A nanobody against a VapC45 PIN-like domain protein

The starting design is a 124-residue nanobody: QVQLVESGGGLVQAGGSLRLSCAASGFTSDLLAMAWFRRAPGKEREFVAAIFFFGGLEFYTDSVKGRFTISRDHAKNTVSLQMNSLRPEDTAVYYCAAHKFRRGWRRLYAKAYWGQGTRVTVSA

Its target is a VapC45 PIN-like domain-containing protein from Hyphomicrobiales: MDRVLSAEGRWIVISSDWRITRNKAEYNAFRSSHLVGFFLSKGLYQSPLTKQIERVLALWQAIETQAGLVQGGAMFELSMTSTRVKQL

A model of the two together, with the target as the first chain:
Amino acid sequence: MDRVLSAEGRWIVISSDWRITRNKAEYNAFRSSHLVGFFLSKGLYQSPLTKQIERVLALWQAIETQAGLVQGGAMFELSMTSTRVKQL
Amino acid sequence: QVQLVESGGGLVQAGGSLRLSCAASGFTSDLLAMAWFRRAPGKEREFVAAIFFFGGLEFYTDSVKGRFTISRDHAKNTVSLQMNSLRPEDTAVYYCAAHKFRRGWRRLYAKAYWGQGTRVTVSA
């Protein structure tokens, strides 16, 4: 999936799997991709999908801005309440 | 080819109303959400309202709650934004967006498609 999405242009990756940031093989694989990752905070990934998408849409301008400024492999956190994304 | 065409912008006095429309083409029935964003002079584009195609849930930024209503014509893939009690600070170019989502293993992928915008000017 990640390789196919990279070939299709700019897709934003939204994940609840924080093991990617802790597992060395997964971290290195993600860092080598052309994707920019946005990780849901604990409160947010425990919320219903509709709330998760609501927050993604509310933050979309910040998400697109950061995705356009960084190279592939960068990772950010999305939270329930912040108006900004936090780089990991 | 995905295309979004906004219409309904114009000049209106404060307290007035406008209805924006967005026609989507090139999408299949898998479109999950459509939204309105706006860009005021000298500012970044900001979220205004969205409607989910499943469940029909609507979300609004705080400054427009109670004044703006987003709605969808399910049969035509058309989304509208009814803007009432307009204020000068609502002056902006309004952009329609379509957000396509894909599920993967423990991930959600999202992509946005944008219209070219329609100008709304609210005079004092």

The binder's CDR3 runs along a target strand, making backbone hydrogen bonds with I12 and I14 and packing against target W11. CDR2 and the framework cover a helical stretch of the target from T50 to E64. All structures and effects on binding here are computed, not measured. Numbering is sequential along each chain rather than by an antibody scheme. Every mutation is in the binder, and each variant is compared with its parent, the best design so far.

1. F52L+K100A+R107S alters both CDR2 and CDR3. F52 rests on target T50, I53 and E54, K100 touches target W11, and R107 forms a salt bridge with target D2. Predicted binding is improved, and this variant becomes the parent. L52 only grazes the helix, A100 still meets W11, and S107 hydrogen-bonds to target S15. These contacts do not reveal which mutation helps.

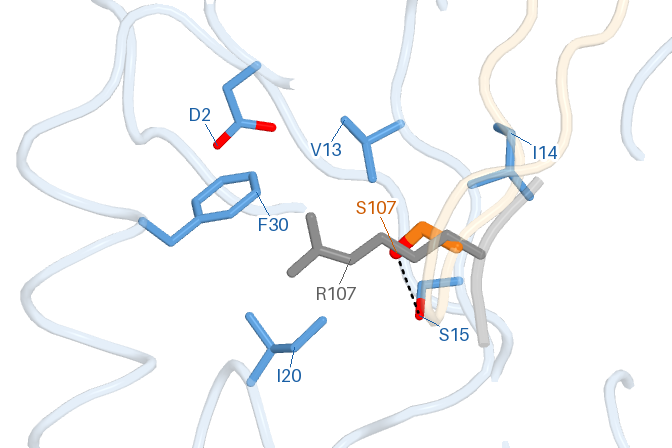
R107S, with the old side chain gray, the new one orange, and target residues including D2 and S15 blue. Here and below, any dashes link polar atoms that lie close in one sampled model; some don't hold up in repeat predictions, and the text doesn't count them.

2. L57Q puts an amide in place of a CDR2 leucine lying against target T50. Predicted binding is essentially unchanged, so the parent stays. Glutamine also reaches T50, suggesting that this contact need not be hydrophobic.

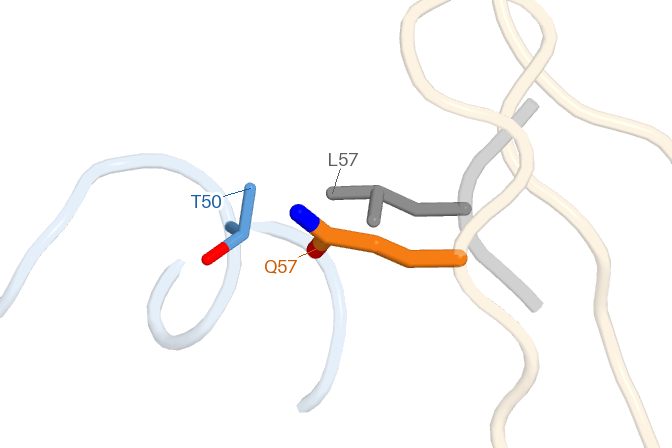
L57Q beside target T50.

3. A110V+A112L enlarges two CDR3 alanines that sit on target W60, with A110 also pairing with the backbone of target I12. The variant scores far below the parent. Those contacts survive, but the binder shifts and L112 makes a backbone hydrogen bond with target G9. Crowding near W60 is a plausible cause.

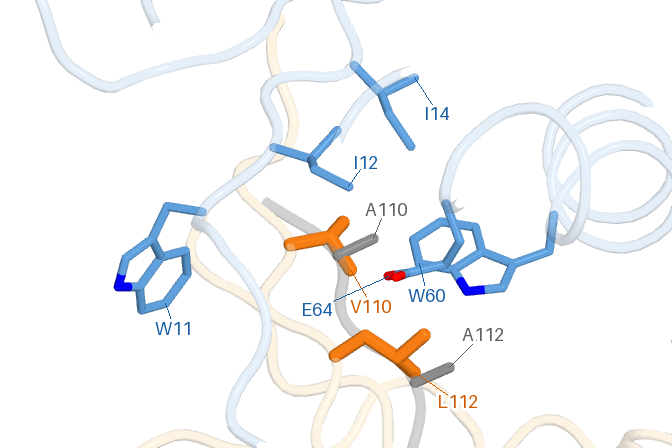
A110V+A112L near target I12, I14 and W60.

4. R106E+K111F changes two basic CDR3 residues. R106 forms salt bridges with target D17 and E26 and a backbone hydrogen bond to S15, while K111 leans on target W11. Predicted binding is much weaker, and the binder cannot be placed reliably. The acidic pair would probably repel glutamate, though K111F may contribute.

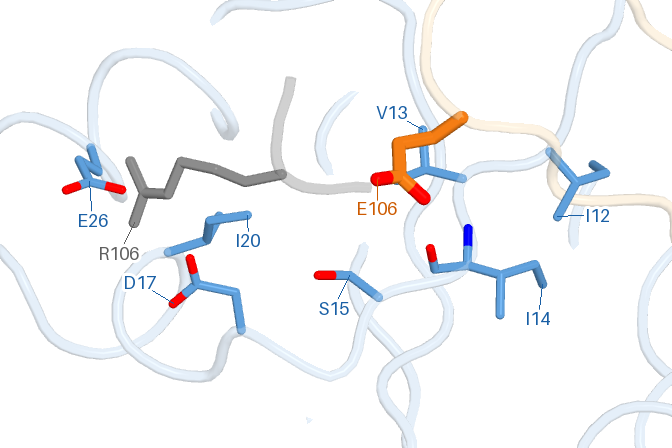
R106E, overlaid on the parent's pose, near target S15, D17 and E26.

5. A112W swaps the methyl group against target W60 for an indole ring. The predicted effect is strongly negative. No dependable pose emerges, most likely because the space beside W60 cannot hold so large a side chain.

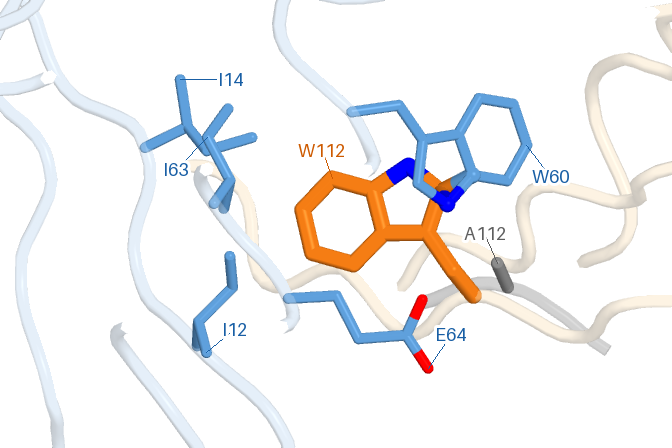
A112W among target W60, I63 and E64.

6. R106G removes the side chain that pairs with target D17 and E26 and lies near the positive target R19. This is predicted to diminish binding. Glycine makes no lasting contact, and the binder's S107 loses its hydrogen bond to target S15. Arginine's attraction to the acids apparently outweighs any repulsion from R19.

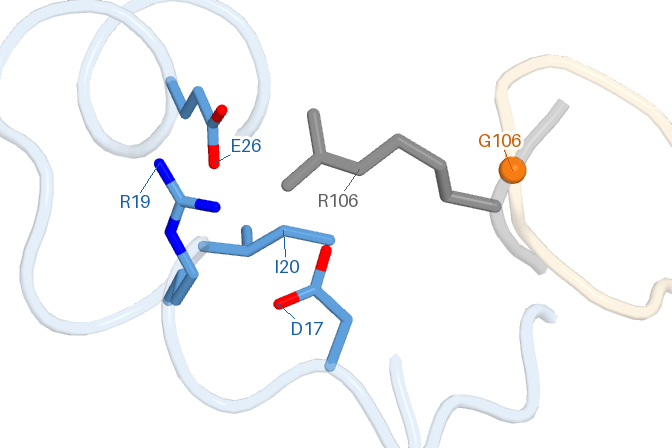
R106G beside target D17, R19 and E26.

7. D30L+F101N changes two residues that only brush the target: D30 in CDR1 at W11, and F101 in CDR3 at W11 and L57. Predicted binding is sharply reduced, and the pose becomes uncertain. Such light contacts do not explain the loss, although either residue might support the loops' shape.

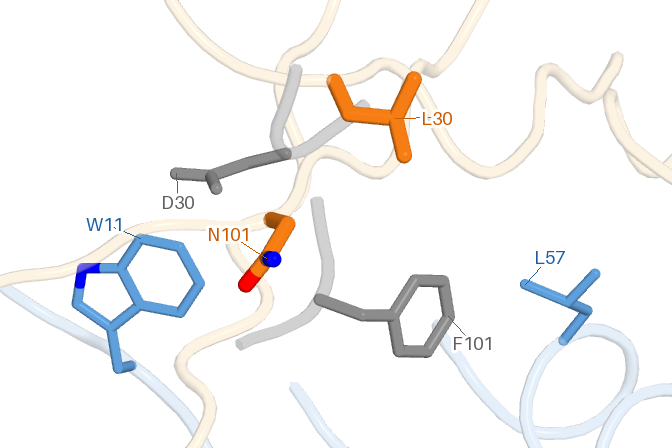
D30L+F101N, overlaid on the parent's pose, near target W11 and L57.

8. Y109F+K111R+A112L alters the later part of CDR3. Y109 covers target L5, W11 and V13, K111 touches W11, and A112 meets target W60. The variant scores well below the parent and has no trustworthy pose. The first two changes are conservative, so bulk at 112 is the leading suspect, consistent with variants 3 and 5.

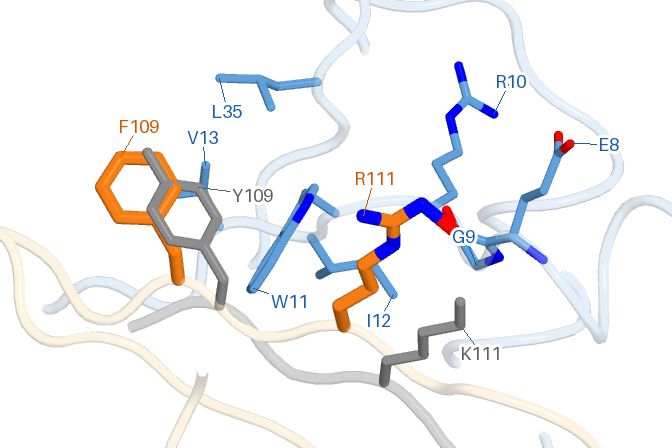
Y109F and K111R around target W11 and V13.

9. In L52I+F59L+A110G, the original L52 skims target I53 and L57, F59 lies on target E54, and A110 contacts target I12 and W60. Predicted binding is weaker. I52 settles against I53 and L59 still meets E54, while G110 keeps the backbone bond but loses W60. That gap, glycine's flexibility or the missing ring at 59 could be responsible.

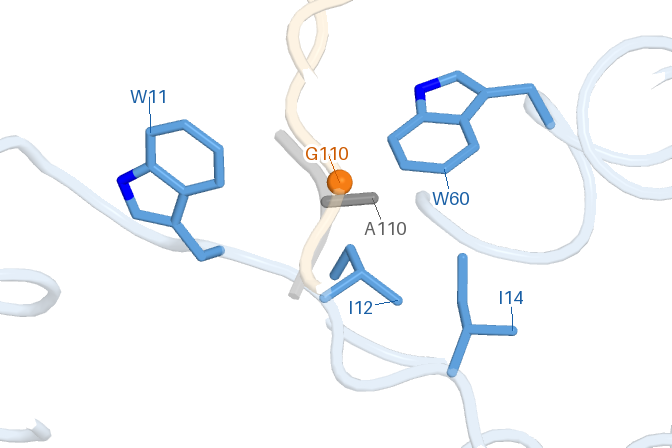
A110G near target I12 and W60.

10. R102W replaces a CDR3 arginine that pairs with target E8 and rests on target W11. The predicted effect is negative. Tryptophan retains W11 but cannot form the salt bridge, and the binder's S107 loses its bond to target S15. Variant 2 loses the E8 bridge without penalty, so that alone is unlikely to be the reason.

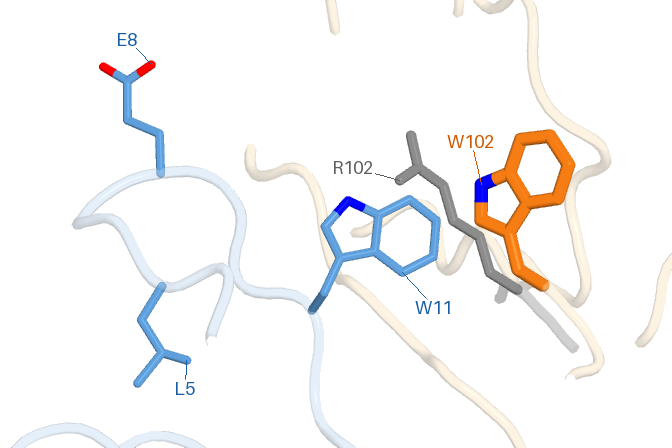
R102W with target L5, E8 and W11.

11. L108V shortens a CDR3 residue whose backbone pairs with target I14. It is predicted to boost binding and is carried forward. The pairing persists, the binder's K111 gains contact with target G9, and S107 now rests against target S15 without a hydrogen bond. Valine's β-branched side chain favors extended backbones and may steady this strand-like segment.

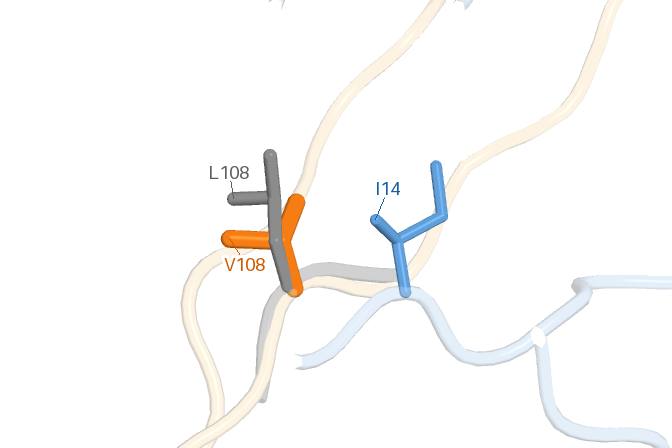
L108V beside target I14.

12. A110R introduces a long, charged side chain where alanine pairs with target I12 and touches W60. Predicted binding is greatly reduced, with no reliable placement of the binder. Arginine is probably too large and too polar for this hydrophobic spot.

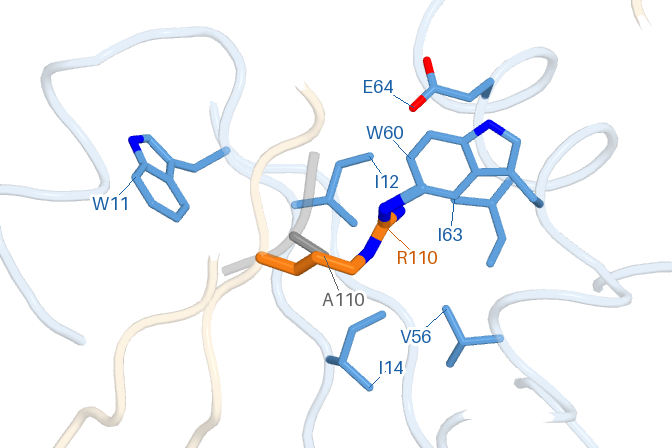
A110R among target I12, I14, W60 and E64.

13. F59Y+V108Y+Y109T changes F59 on target E54, V108 alongside target I14, and Y109 over target W11 and V13. The result scores far below the parent. Yet Y59 gains a hydrogen bond to the backbone of target T50, Y108 packs against I14, and T109 touches target W11, I12 and V13. Losing the broad ring at 109 or the valine at 108 may cost more than these contacts return.

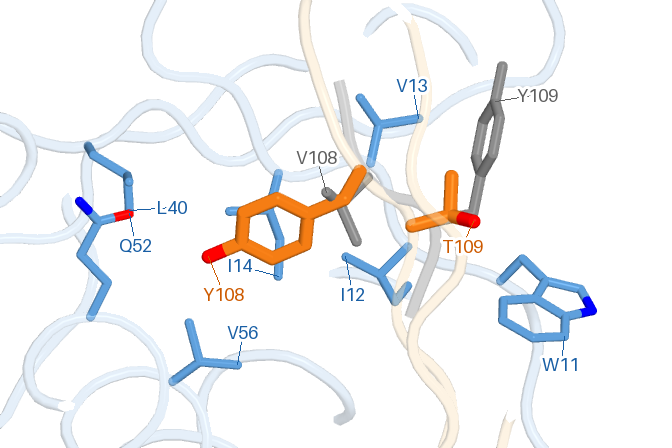
V108Y and Y109T along target W11, V13 and I14.

14. A110V, now alone, enlarges the alanine at target I12 and W60. Predicted binding is about the same, and the parent is kept. Valine preserves both contacts and also reaches target I14. Its tolerance here points to A112L as the likelier problem in variant 3, although the parents differ at 108.

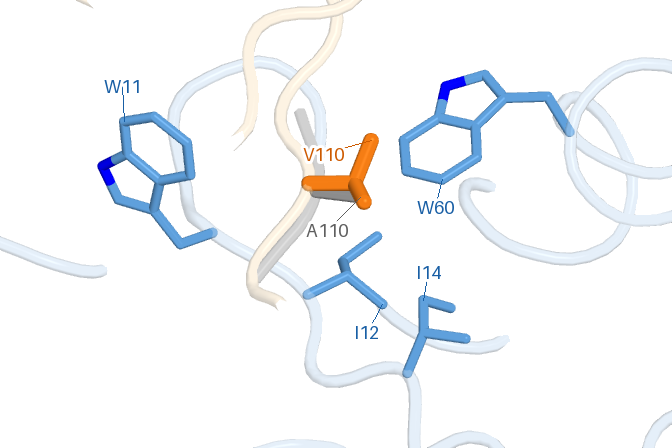
A110V with target I12, I14 and W60.

15. A33L extends a CDR1 residue that scarcely reaches target L57. The predicted effect is neutral, and the mutation is not retained. Leucine now packs against that residue, while the binder's F47 loses target A58, so gains and losses may cancel.

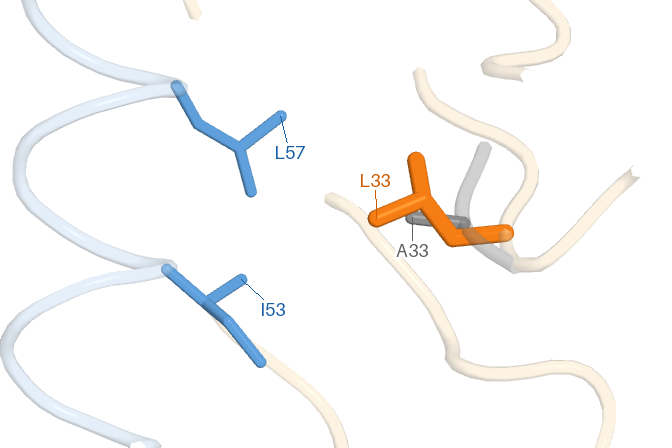
A33L near target I53 and L57.

16. H99A+F101V+R106G trims three CDR3 side chains. H99 sits on target L57 and W60, F101 grazes target W11, V56 and L57, and R106 engages target D17 and E26. Predicted binding is far weaker. A99 loses steady contact, V101 just brushes W11, and G106 makes backbone bonds to target S15 and S16 but no salt bridges. Lost helix packing probably adds to the cost of removing R106.

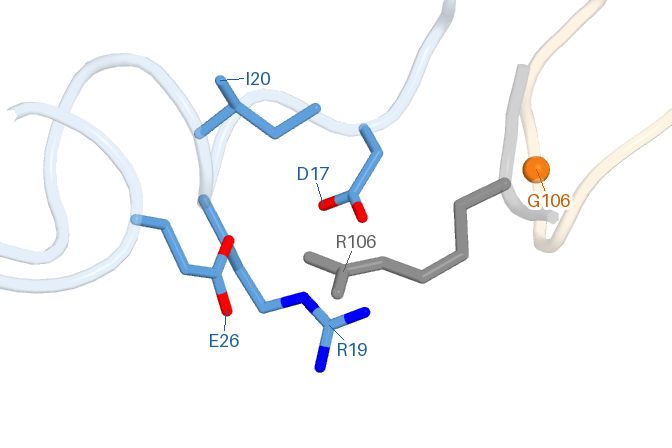
R106G with target D17, R19, I20 and E26.

17. A50M+R106Q enlarges a CDR2 alanine lightly touching target L57 and neutralizes the arginine at target D17 and E26. The pair is predicted to diminish binding substantially. M50 presses on target L57, and Q106 contacts target S15, S16 and D17 without salt bridges. The missing charge likely matters, but crowding by methionine cannot be excluded.

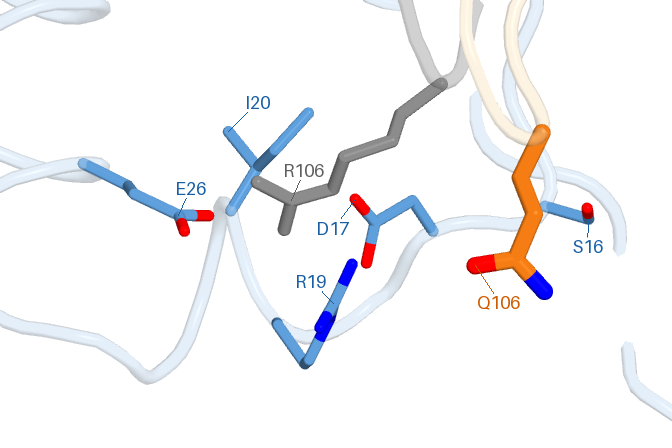
R106Q near target S16, D17 and E26.

18. G56S+S107R changes a CDR2 glycine with no stable target contact and restores arginine where serine rests on target S15. Predicted binding is stronger, and both mutations are kept. S56 makes no steady contact either, while R107 lies against target V13 instead of pairing with D2 as it does at the start. That packing may help, but neither mutation is tested alone.

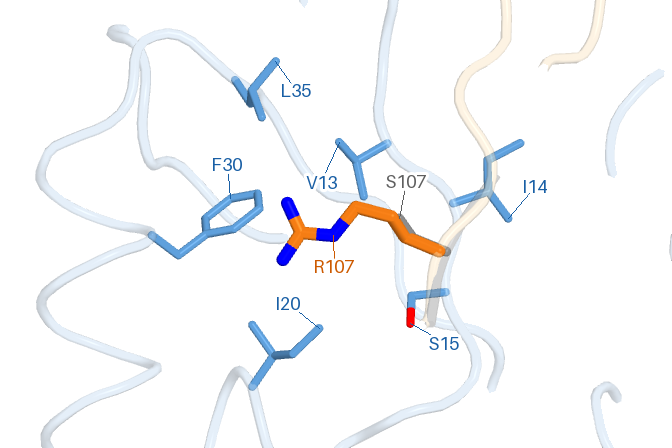
S107R beside target V13, I14 and S15.

The best design is variant 18, which carries F52L+G56S+K100A+L108V relative to the start. Its predicted binding is much stronger than the starting design's, and its interface is modelled with confidence.

Final sequence: QVQLVESGGGLVQAGGSLRLSCAASGFTSDLLAMAWFRRAPGKEREFVAAILFFGSLEFYTDSVKGRFTISRDHAKNTVSLQMNSLRPEDTAVYYCAAHAFRRGWRRVYAKAYWGQGTRVTVSA

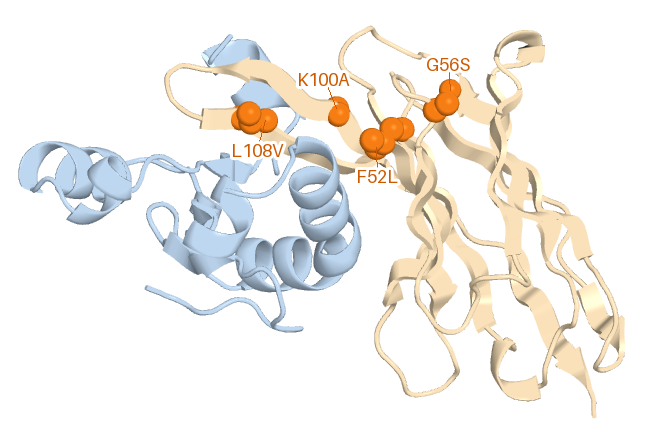
The final complex, with the target pale blue, the binder pale orange, and side chains that differ from the start as orange spheres.

Against this target, the predictions favor a CDR3 whose backbone at 108 and 110 pairs with target I14 and I12, with valine preferred over leucine at 108. Beside target W60 they favor small side chains: alanine or valine at 110 and alanine at 112. Arginine suits 106, facing target D17 and E26, and is preferred over tryptophan at 102, on target W11. The binder's Y109, H99 and F101 also appear worth keeping, though that evidence comes from combined mutations. Framework F37, R45, F47 and W114 cover the target helix but are never varied.

The changes to avoid are bulk at 112, a long charged residue at 110, and loss of the positive charge at 106. Added contact alone, as with A33L or A110V, is no guarantee of stronger predicted binding.